# Designing a minibinder against thioredoxin

The target is thioredoxin from an unclassified Agarivorans.

Target sequence: MSESLIVICPSCNAGNRLPQSRIGEQAKCGKCSEALFKGEPIDTDEAGFARHIGGELLVIVDFWAPWCGPCKSMAPAYEQVGKQFAHQAQFLKVNTEEQQALAQRYQIRSIPTLMCFKSGKLLGQQAGALPAQAMQQWIEQFV

Starting binder sequence: MSRRERERLRRVVREIEREMAEYIRENPGEDDQQVIYRYAFQMKMRMPRLPMDEIYRIVQRILRRVRRELRRRR

Here is the predicted structure of the unmutated complex.
Amino acid sequence: MSESLIVICPSCNAGNRLPQSRIGEQAKCGKCSEALFKGEPIDTDEAGFARHIGGELLVIVDFWAPWCGPCKSMAPAYEQVGKQFAHQAQFLKVNTEEQQALAQRYQIRSIPTLMCFKSGKLLGQQAGALPAQAMQQWIEQFV
Amino acid sequence: MSRRERERLRRVVREIEREMAEYIRENPGEDDQQVIYRYAFQMKMRMPRLPMDEIYRIVQRILRRVRRELRRRR
């Protein structure tokens, strides 16, 4: 039974060990002093991706591209759901045009695709655009 | 486009057509637009320098050909 967990700072990628009781508070990164629970999706590269999925919070990843109409149409729902789960999960965005090696590594066959990670392990994935309600329901199975 | 690049494009087009035909057989209810986005993404990964407007035109042409072939066999 762990009373603490490691949260990766969305601003500087530093690991922060927090007591479970501080999840849900206005906790700040010990290294850079930025808020740890911003509730905004984080555009990330390969290094940031690897760092964040290794933390102990749930990590949701949206694989997308600028030319992809359904990806762009889903973005507001992703932001809305991100705010909803701000203290339960971190939300990443991976632009597959910029991060082709990540898309290849995780065998992304279509976009948008959502993936869910915790402590470095892939827990599930969902191909295709989802409206906010379906996205919420999909994430809740991992919370 | 060089001769080598045109030959690579022809190979990728044949691969995409084969894969798309198999995918449609396995997913008969999938909407054409969803098939197009799926194979536009896969073509972009194999031909990253090809502009997306050209990729969409090619994938749409492949889909029309695959749909025509599937109807002929019915």
């Amino acid at each position: 039974m762990s009373e603490s967990l490691i949260v990766i700072c969305p601003s500087c990628n530093a690991g922060n060990r927090l007591p479970q009781s501080r999840i849900g508070e206005q906790a700040k990164c010990g290294k850079c002093s930025e808020a740890l629970f911003k509730g905004e999706p984080i555009d990330t590269d390969e290094a940031g991706f690897a760092r964040h999925i290794g933390g102990e919070l749930l990590v949701i990843v949206d694989f997308w591209a600028p030319w992809c109409g359904p990806c762009k149409s889903m973005a507001p729902a992703y932001e809305q759901v991100g705010k909803q789960f701000a203290h339960q999960a971190q939300f990443l965005k991976v632009n597959t045009e910029e991060q082709q090696a990540l898309a290849q590594r995780y065998q992304i066959r279509s976009i948008p695709t959502l993936m869910c990670f915790k402590s470095g392990k892939l827990l599930g994935q969902q191909a295709g655009a989802l409206p906010a309600q379906a996205m919420q329901q999909w994430i809740e199975q991992f919370v | 486009m060089s001769r080598r690049e045109r030959e690579r494009l022809r190979r990728v087009v044949r691969e995409i057509e084969r894969e798309m035909a198999e995918y449609i057989r396995e997913n008969p209810g999938e909407d054409d637009q969803q098939v197009i986005y799926r194979y536009a993404f896969q073509m972009k990964m194999r031909m990253p320098r090809l502009p997306m407007d050209e990729i969409y035109r090619i994938v749409q042409r492949i889909l029309r050909r695959v749909r025509r072939e599937l109807r002929r066999r019915r």

Every structure and outcome here reflects a computer model's view of the complex, and none is a laboratory measurement.

## Design 1: Phe41Ile

The binder mutation Phe41Ile is predicted to diminish binding sharply. Phe41, in the binder's second helix, nestles among the target's loop residues Trp67, Thr96, Ile108, Arg109, Ser110 and Ile111. With isoleucine, no reliable complex emerges. Although hydrophobic, this smaller, branched side chain probably cannot fill the space of a flat ring.

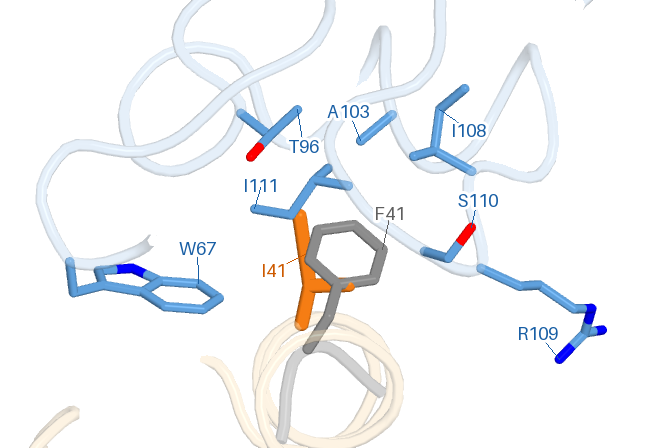
Phe41Ile, with the old side chain gray, the new one orange, and target residues including Trp67 and Ile111 blue. Here and below, any dashes link polar atoms that lie close in one sampled model; the text follows the consensus of the predictions, so the two can differ.

## Design 2: Phe41Val

Phe41Val is also expected to hurt badly. The ring's contacts with target Trp67 and the Ile108 to Ile111 loop give way to an uncertain binding mode. Valine is shorter than isoleucine and likely leaves even more space empty.

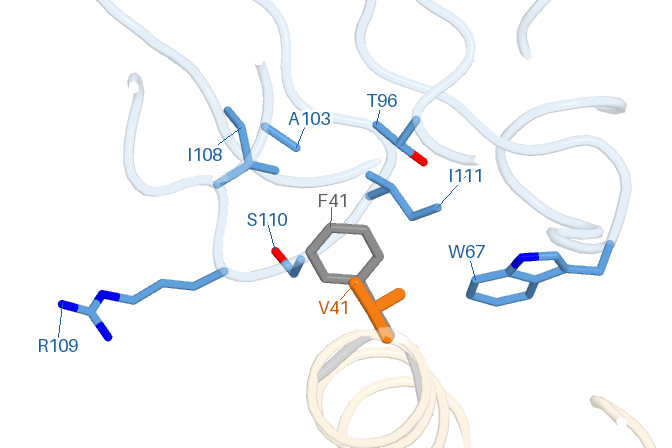
Phe41Val laid onto the parent's pose, near target Trp67, Thr96 and Ile111.

## Design 3: Pro48Gln

Pro48Gln leaves predicted binding essentially unchanged. The proline, in a binder loop, only grazes target Gln100, whereas glutamine rests against it and forms a hydrogen bond. An exposed hydrogen bond may gain little because it replaces bonds to water. The mutation is not kept.

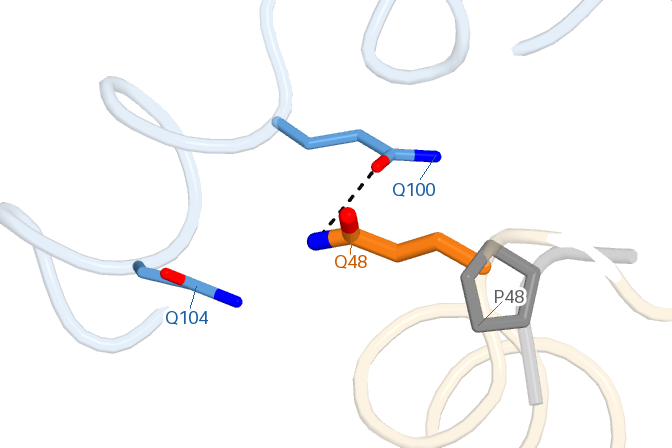
Pro48Gln beside target Gln100 and Gln104.

## Design 4: Arg38Ala

A large loss of binding is predicted for Arg38Ala. Arg38, in the second helix, lies against target Ser110, and the alanine variant cannot be placed with confidence. A lone methyl group may offer that loop too little surface, though this contact hardly explains so large an effect.

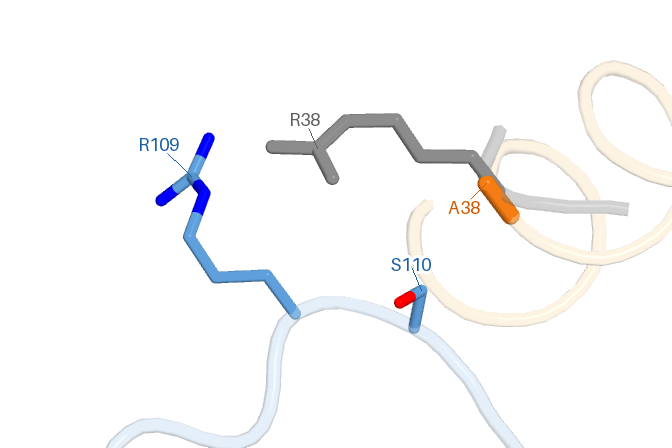
Arg38Ala beside target Arg109 and Ser110.

## Design 5: Phe41Asn

Phe41Asn is expected to hurt severely. No dependable arrangement replaces the ring's fit between target Trp67 and Ile111. A small polar amide is probably a poor match here, since burying it costs hydrogen bonds to water.

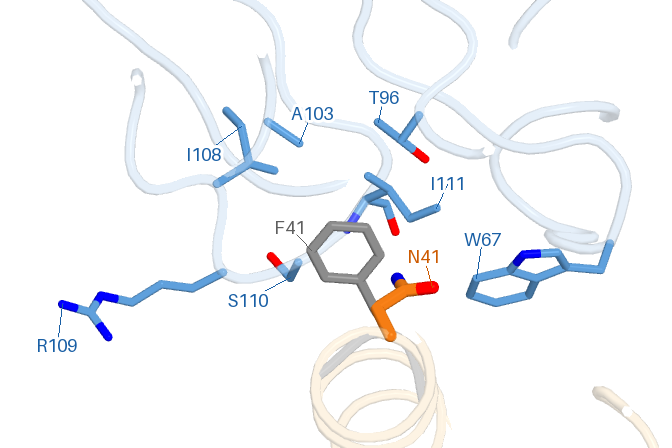
Phe41Asn laid onto the parent's pose, near target Trp67, Ile108 and Ile111.

## Design 6: Arg38Ser + Phe41Leu

Together, Arg38Ser + Phe41Leu are predicted to diminish binding greatly. The parent sequence meets target Ser110 through both positions, and the variant has no trustworthy pose. Losing the ring is a plausible cause, but the two effects cannot be separated.

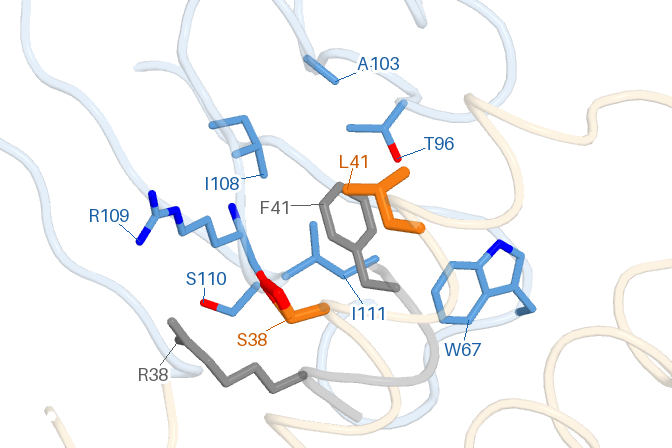
Arg38Ser + Phe41Leu near target Trp67, Arg109, Ser110 and Ile111.

## Design 7: Arg38Glu + Gln42Tyr

Arg38Glu + Gln42Tyr is expected to hurt a great deal. In the parent sequence, Arg38 touches target Ser110 while Gln42, a helical turn away, hydrogen bonds to the backbone of target Arg109. The variant's placement is unresolved. Tyrosine may be unable to reproduce that bond, but the charge reversal could also contribute.

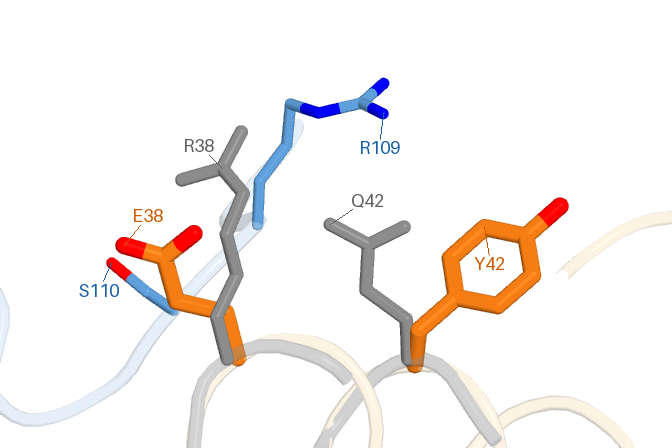
Arg38Glu + Gln42Tyr beside target Arg109 and Ser110.

## Design 8: Lys44Arg

Lys44Arg is predicted to boost binding. Lys44, in the second helix, only brushes target Trp67 and Glu97, while arginine forms a salt bridge with Glu97. Both are positive, but arginine's longer reach and broad guanidinium group probably suit this carboxylate better. This design becomes the parent sequence.

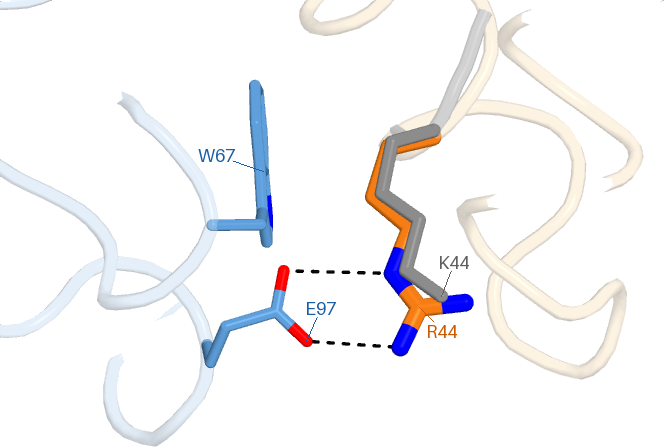
Lys44Arg beside target Trp67 and Glu97.

## Design 9: Ala40Tyr + Met52Leu

Predicted binding falls steeply with Ala40Tyr + Met52Leu. Binder Ala40 lies at the edge of target Trp67, and Met52 leans on that tryptophan from the third helix. The variant yields no convincing complex. Tyrosine may crowd the site, or leucine may lack methionine's flexible fit.

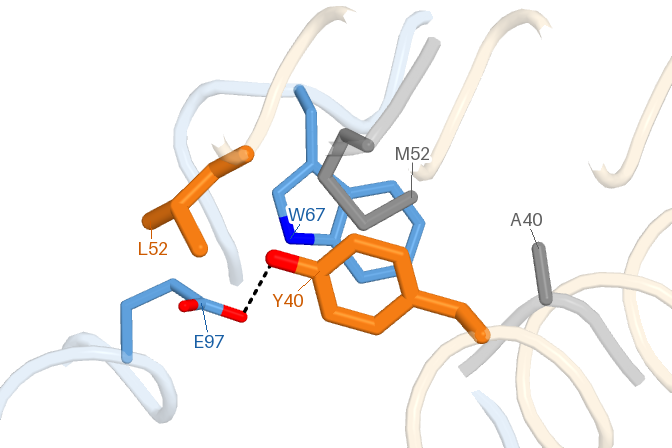
Ala40Tyr + Met52Leu near target Trp67 and Glu97.

## Design 10: Phe41Leu + Arg44Tyr

Phe41Leu + Arg44Tyr is expected to hurt considerably. The pair removes both the ring beside target Trp67 and the charge that pairs with target Glu97, leaving the binder's position uncertain. Either loss could be responsible.

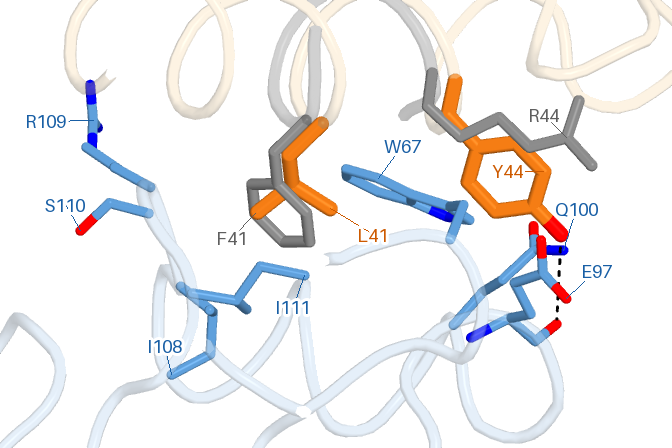
Phe41Leu + Arg44Tyr near target Trp67, Glu97 and Ile111.

## Design 11: Phe41Asn

On the parent sequence carrying Arg44, Phe41Asn is again predicted to diminish binding drastically. The model finds no credible fit, which suggests that a salt bridge to target Glu97 cannot make up for the ring's broad packing.

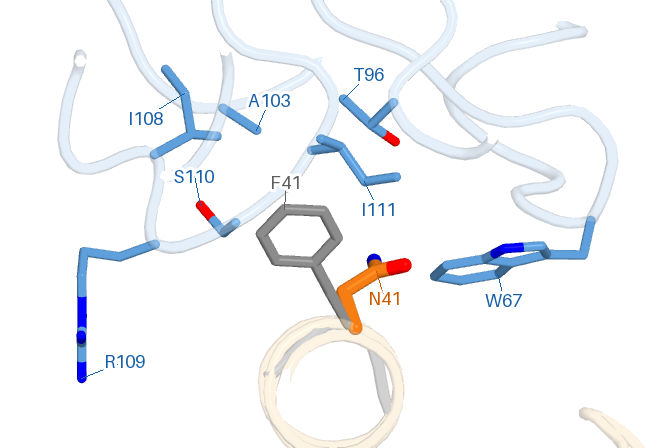
Phe41Asn laid onto the parent's pose, near target Trp67, Thr96 and Ile111.

## Design 12: Phe41Met + Gln42Asp

A heavy drop in binding is expected from Phe41Met + Gln42Asp. Beside the Phe41 ring, the parent's Gln42 rests on target Arg109 and bonds to its backbone; the variant has no well-defined pose. Aspartate might attract arginine, but it is shorter than glutamine and lacks its side-chain hydrogen bond donor. Its effect is confounded with the loss of the ring.

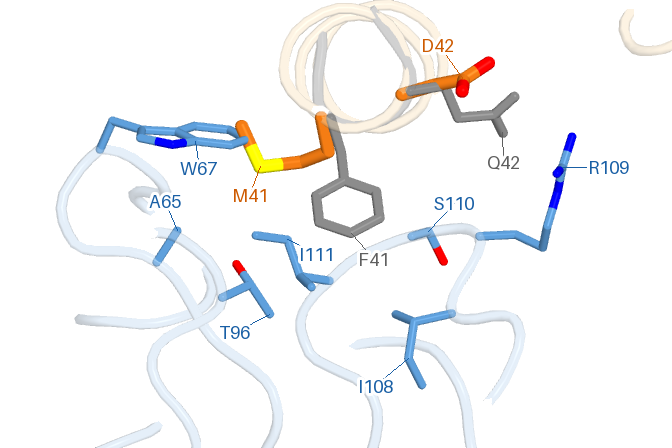
Phe41Met + Gln42Asp laid onto the parent's pose, near target Trp67, Arg109 and Ile111.

## Design 13: Arg38Gln + Met45Ile

Arg38Gln + Met45Ile is predicted to diminish binding markedly. Glutamine removes a positive charge close to target Arg109 and lies against target Ser110, which looks harmless. Further along the helix, Met45 rests on target Gln100, whereas isoleucine merely skims target Ile108. Lost reach may explain the result, although neither mutation is tested alone.

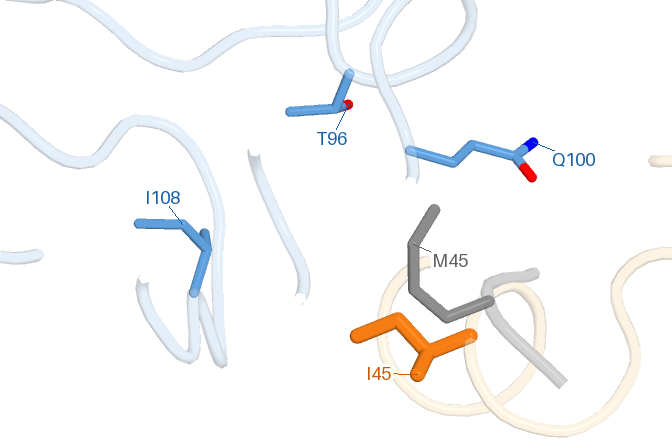
Met45Ile near target Thr96, Gln100 and Ile108.

## Design 14: Phe41Met

By itself, Phe41Met is expected to hurt greatly. The ring's contacts from target Trp67 to Ile111 are replaced by no reliable arrangement. Methionine is similarly large and hydrophobic, so a rigid aromatic shape appears to matter. This mutation could also account for design 12 without any harm from aspartate.

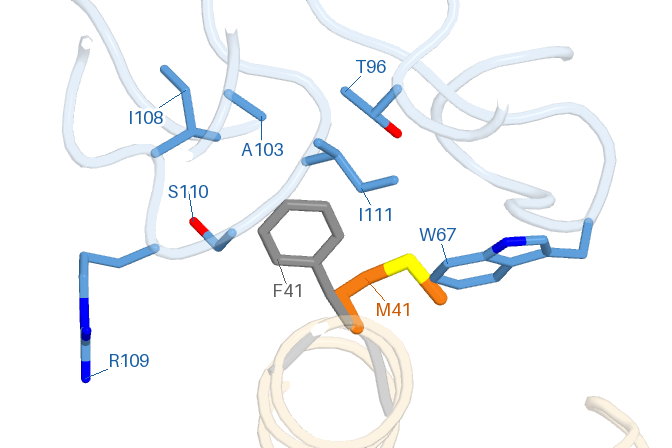
Phe41Met laid onto the parent's pose, near target Trp67, Ile108 and Ile111.

## Design 15: Tyr37Val

Tyr37Val is expected to help. Both side chains sit against target Pro70, at the start of a target helix, but with valine, binder Ala40 also settles onto target Trp67. The compact side chain may let the binder's second helix seat more closely. This becomes the parent sequence.

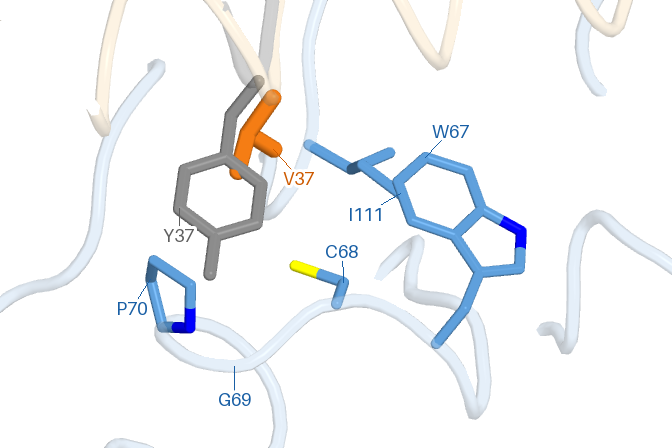
Tyr37Val near target Trp67, Cys68, Pro70 and Ile111.

## Design 16: Arg38Thr + Tyr56Phe

The pair Arg38Thr + Tyr56Phe is predicted to boost binding. Threonine keeps the contact with target Ser110 and removes the like charge near target Arg109. In the third helix, phenylalanine stays against target Trp67 but gives up tyrosine's hydrogen bond to its backbone. Binder Gln34 gains a hydrogen bond to the backbone of target Ile111.

Reduced repulsion and the new bond may outweigh the lost one, but neither mutation can be credited alone. Both are kept.

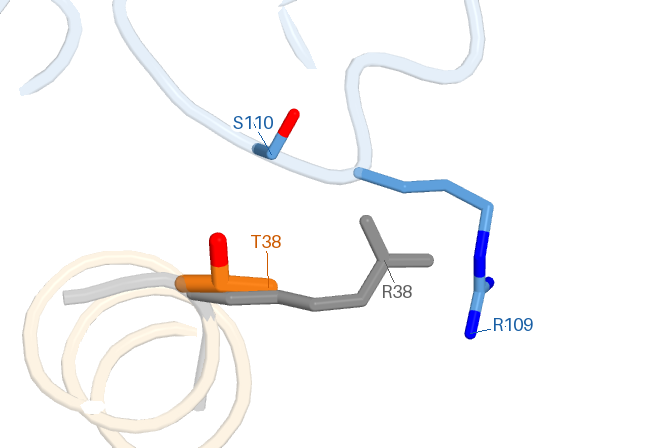
Arg38Thr beside target Arg109 and Ser110.

## The resulting binder

Design 16 is the best overall, carrying Tyr37Val + Arg38Thr + Lys44Arg + Tyr56Phe. Its interface is modelled confidently, and it is predicted to bind far better than the starting design.

Final binder sequence: MSRRERERLRRVVREIEREMAEYIRENPGEDDQQVIVTYAFQMRMRMPRLPMDEIFRIVQRILRRVRRELRRRR

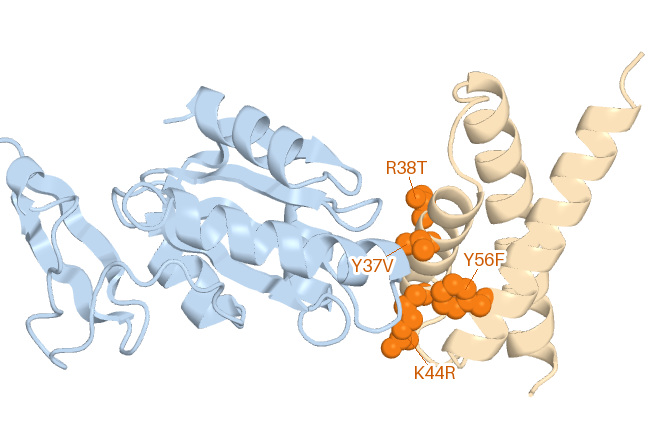
The final complex, with the target pale blue, the binder pale orange and side chains that differ from the start as orange spheres.

## What this target wants from a binder

Above all, the predictions favor phenylalanine at binder position 41, between target Trp67, Thr96 and the Ile108 to Ile111 loop. Isoleucine, valine, asparagine and methionine each fare far worse, and other aromatics are untested. They also favor arginine at 44 to pair with target Glu97, and compact valine at 37 against target Cys68, Pro70 and Ile111.

Evidence for the remaining positions comes mainly from paired mutations and modelled contacts. Binder Ala40, Met52 and Phe56 give target Trp67 nonpolar surroundings, while Gln34 and Gln42 bond to the backbone of target Ile111 and Arg109, respectively. Met45 supplies a long, flexible side chain that ends up against target Gln104. At 38, threonine covers target Ser110 without a charge.

The predictions argue against losing the ring at 41 or trimming 38 to alanine, and an extra hydrogen bond from 48 brings no clear gain. More tentatively, they discourage bulk at 40, a shorter side chain at 45 and positive charge near target Arg109, where binder Arg46 still sits.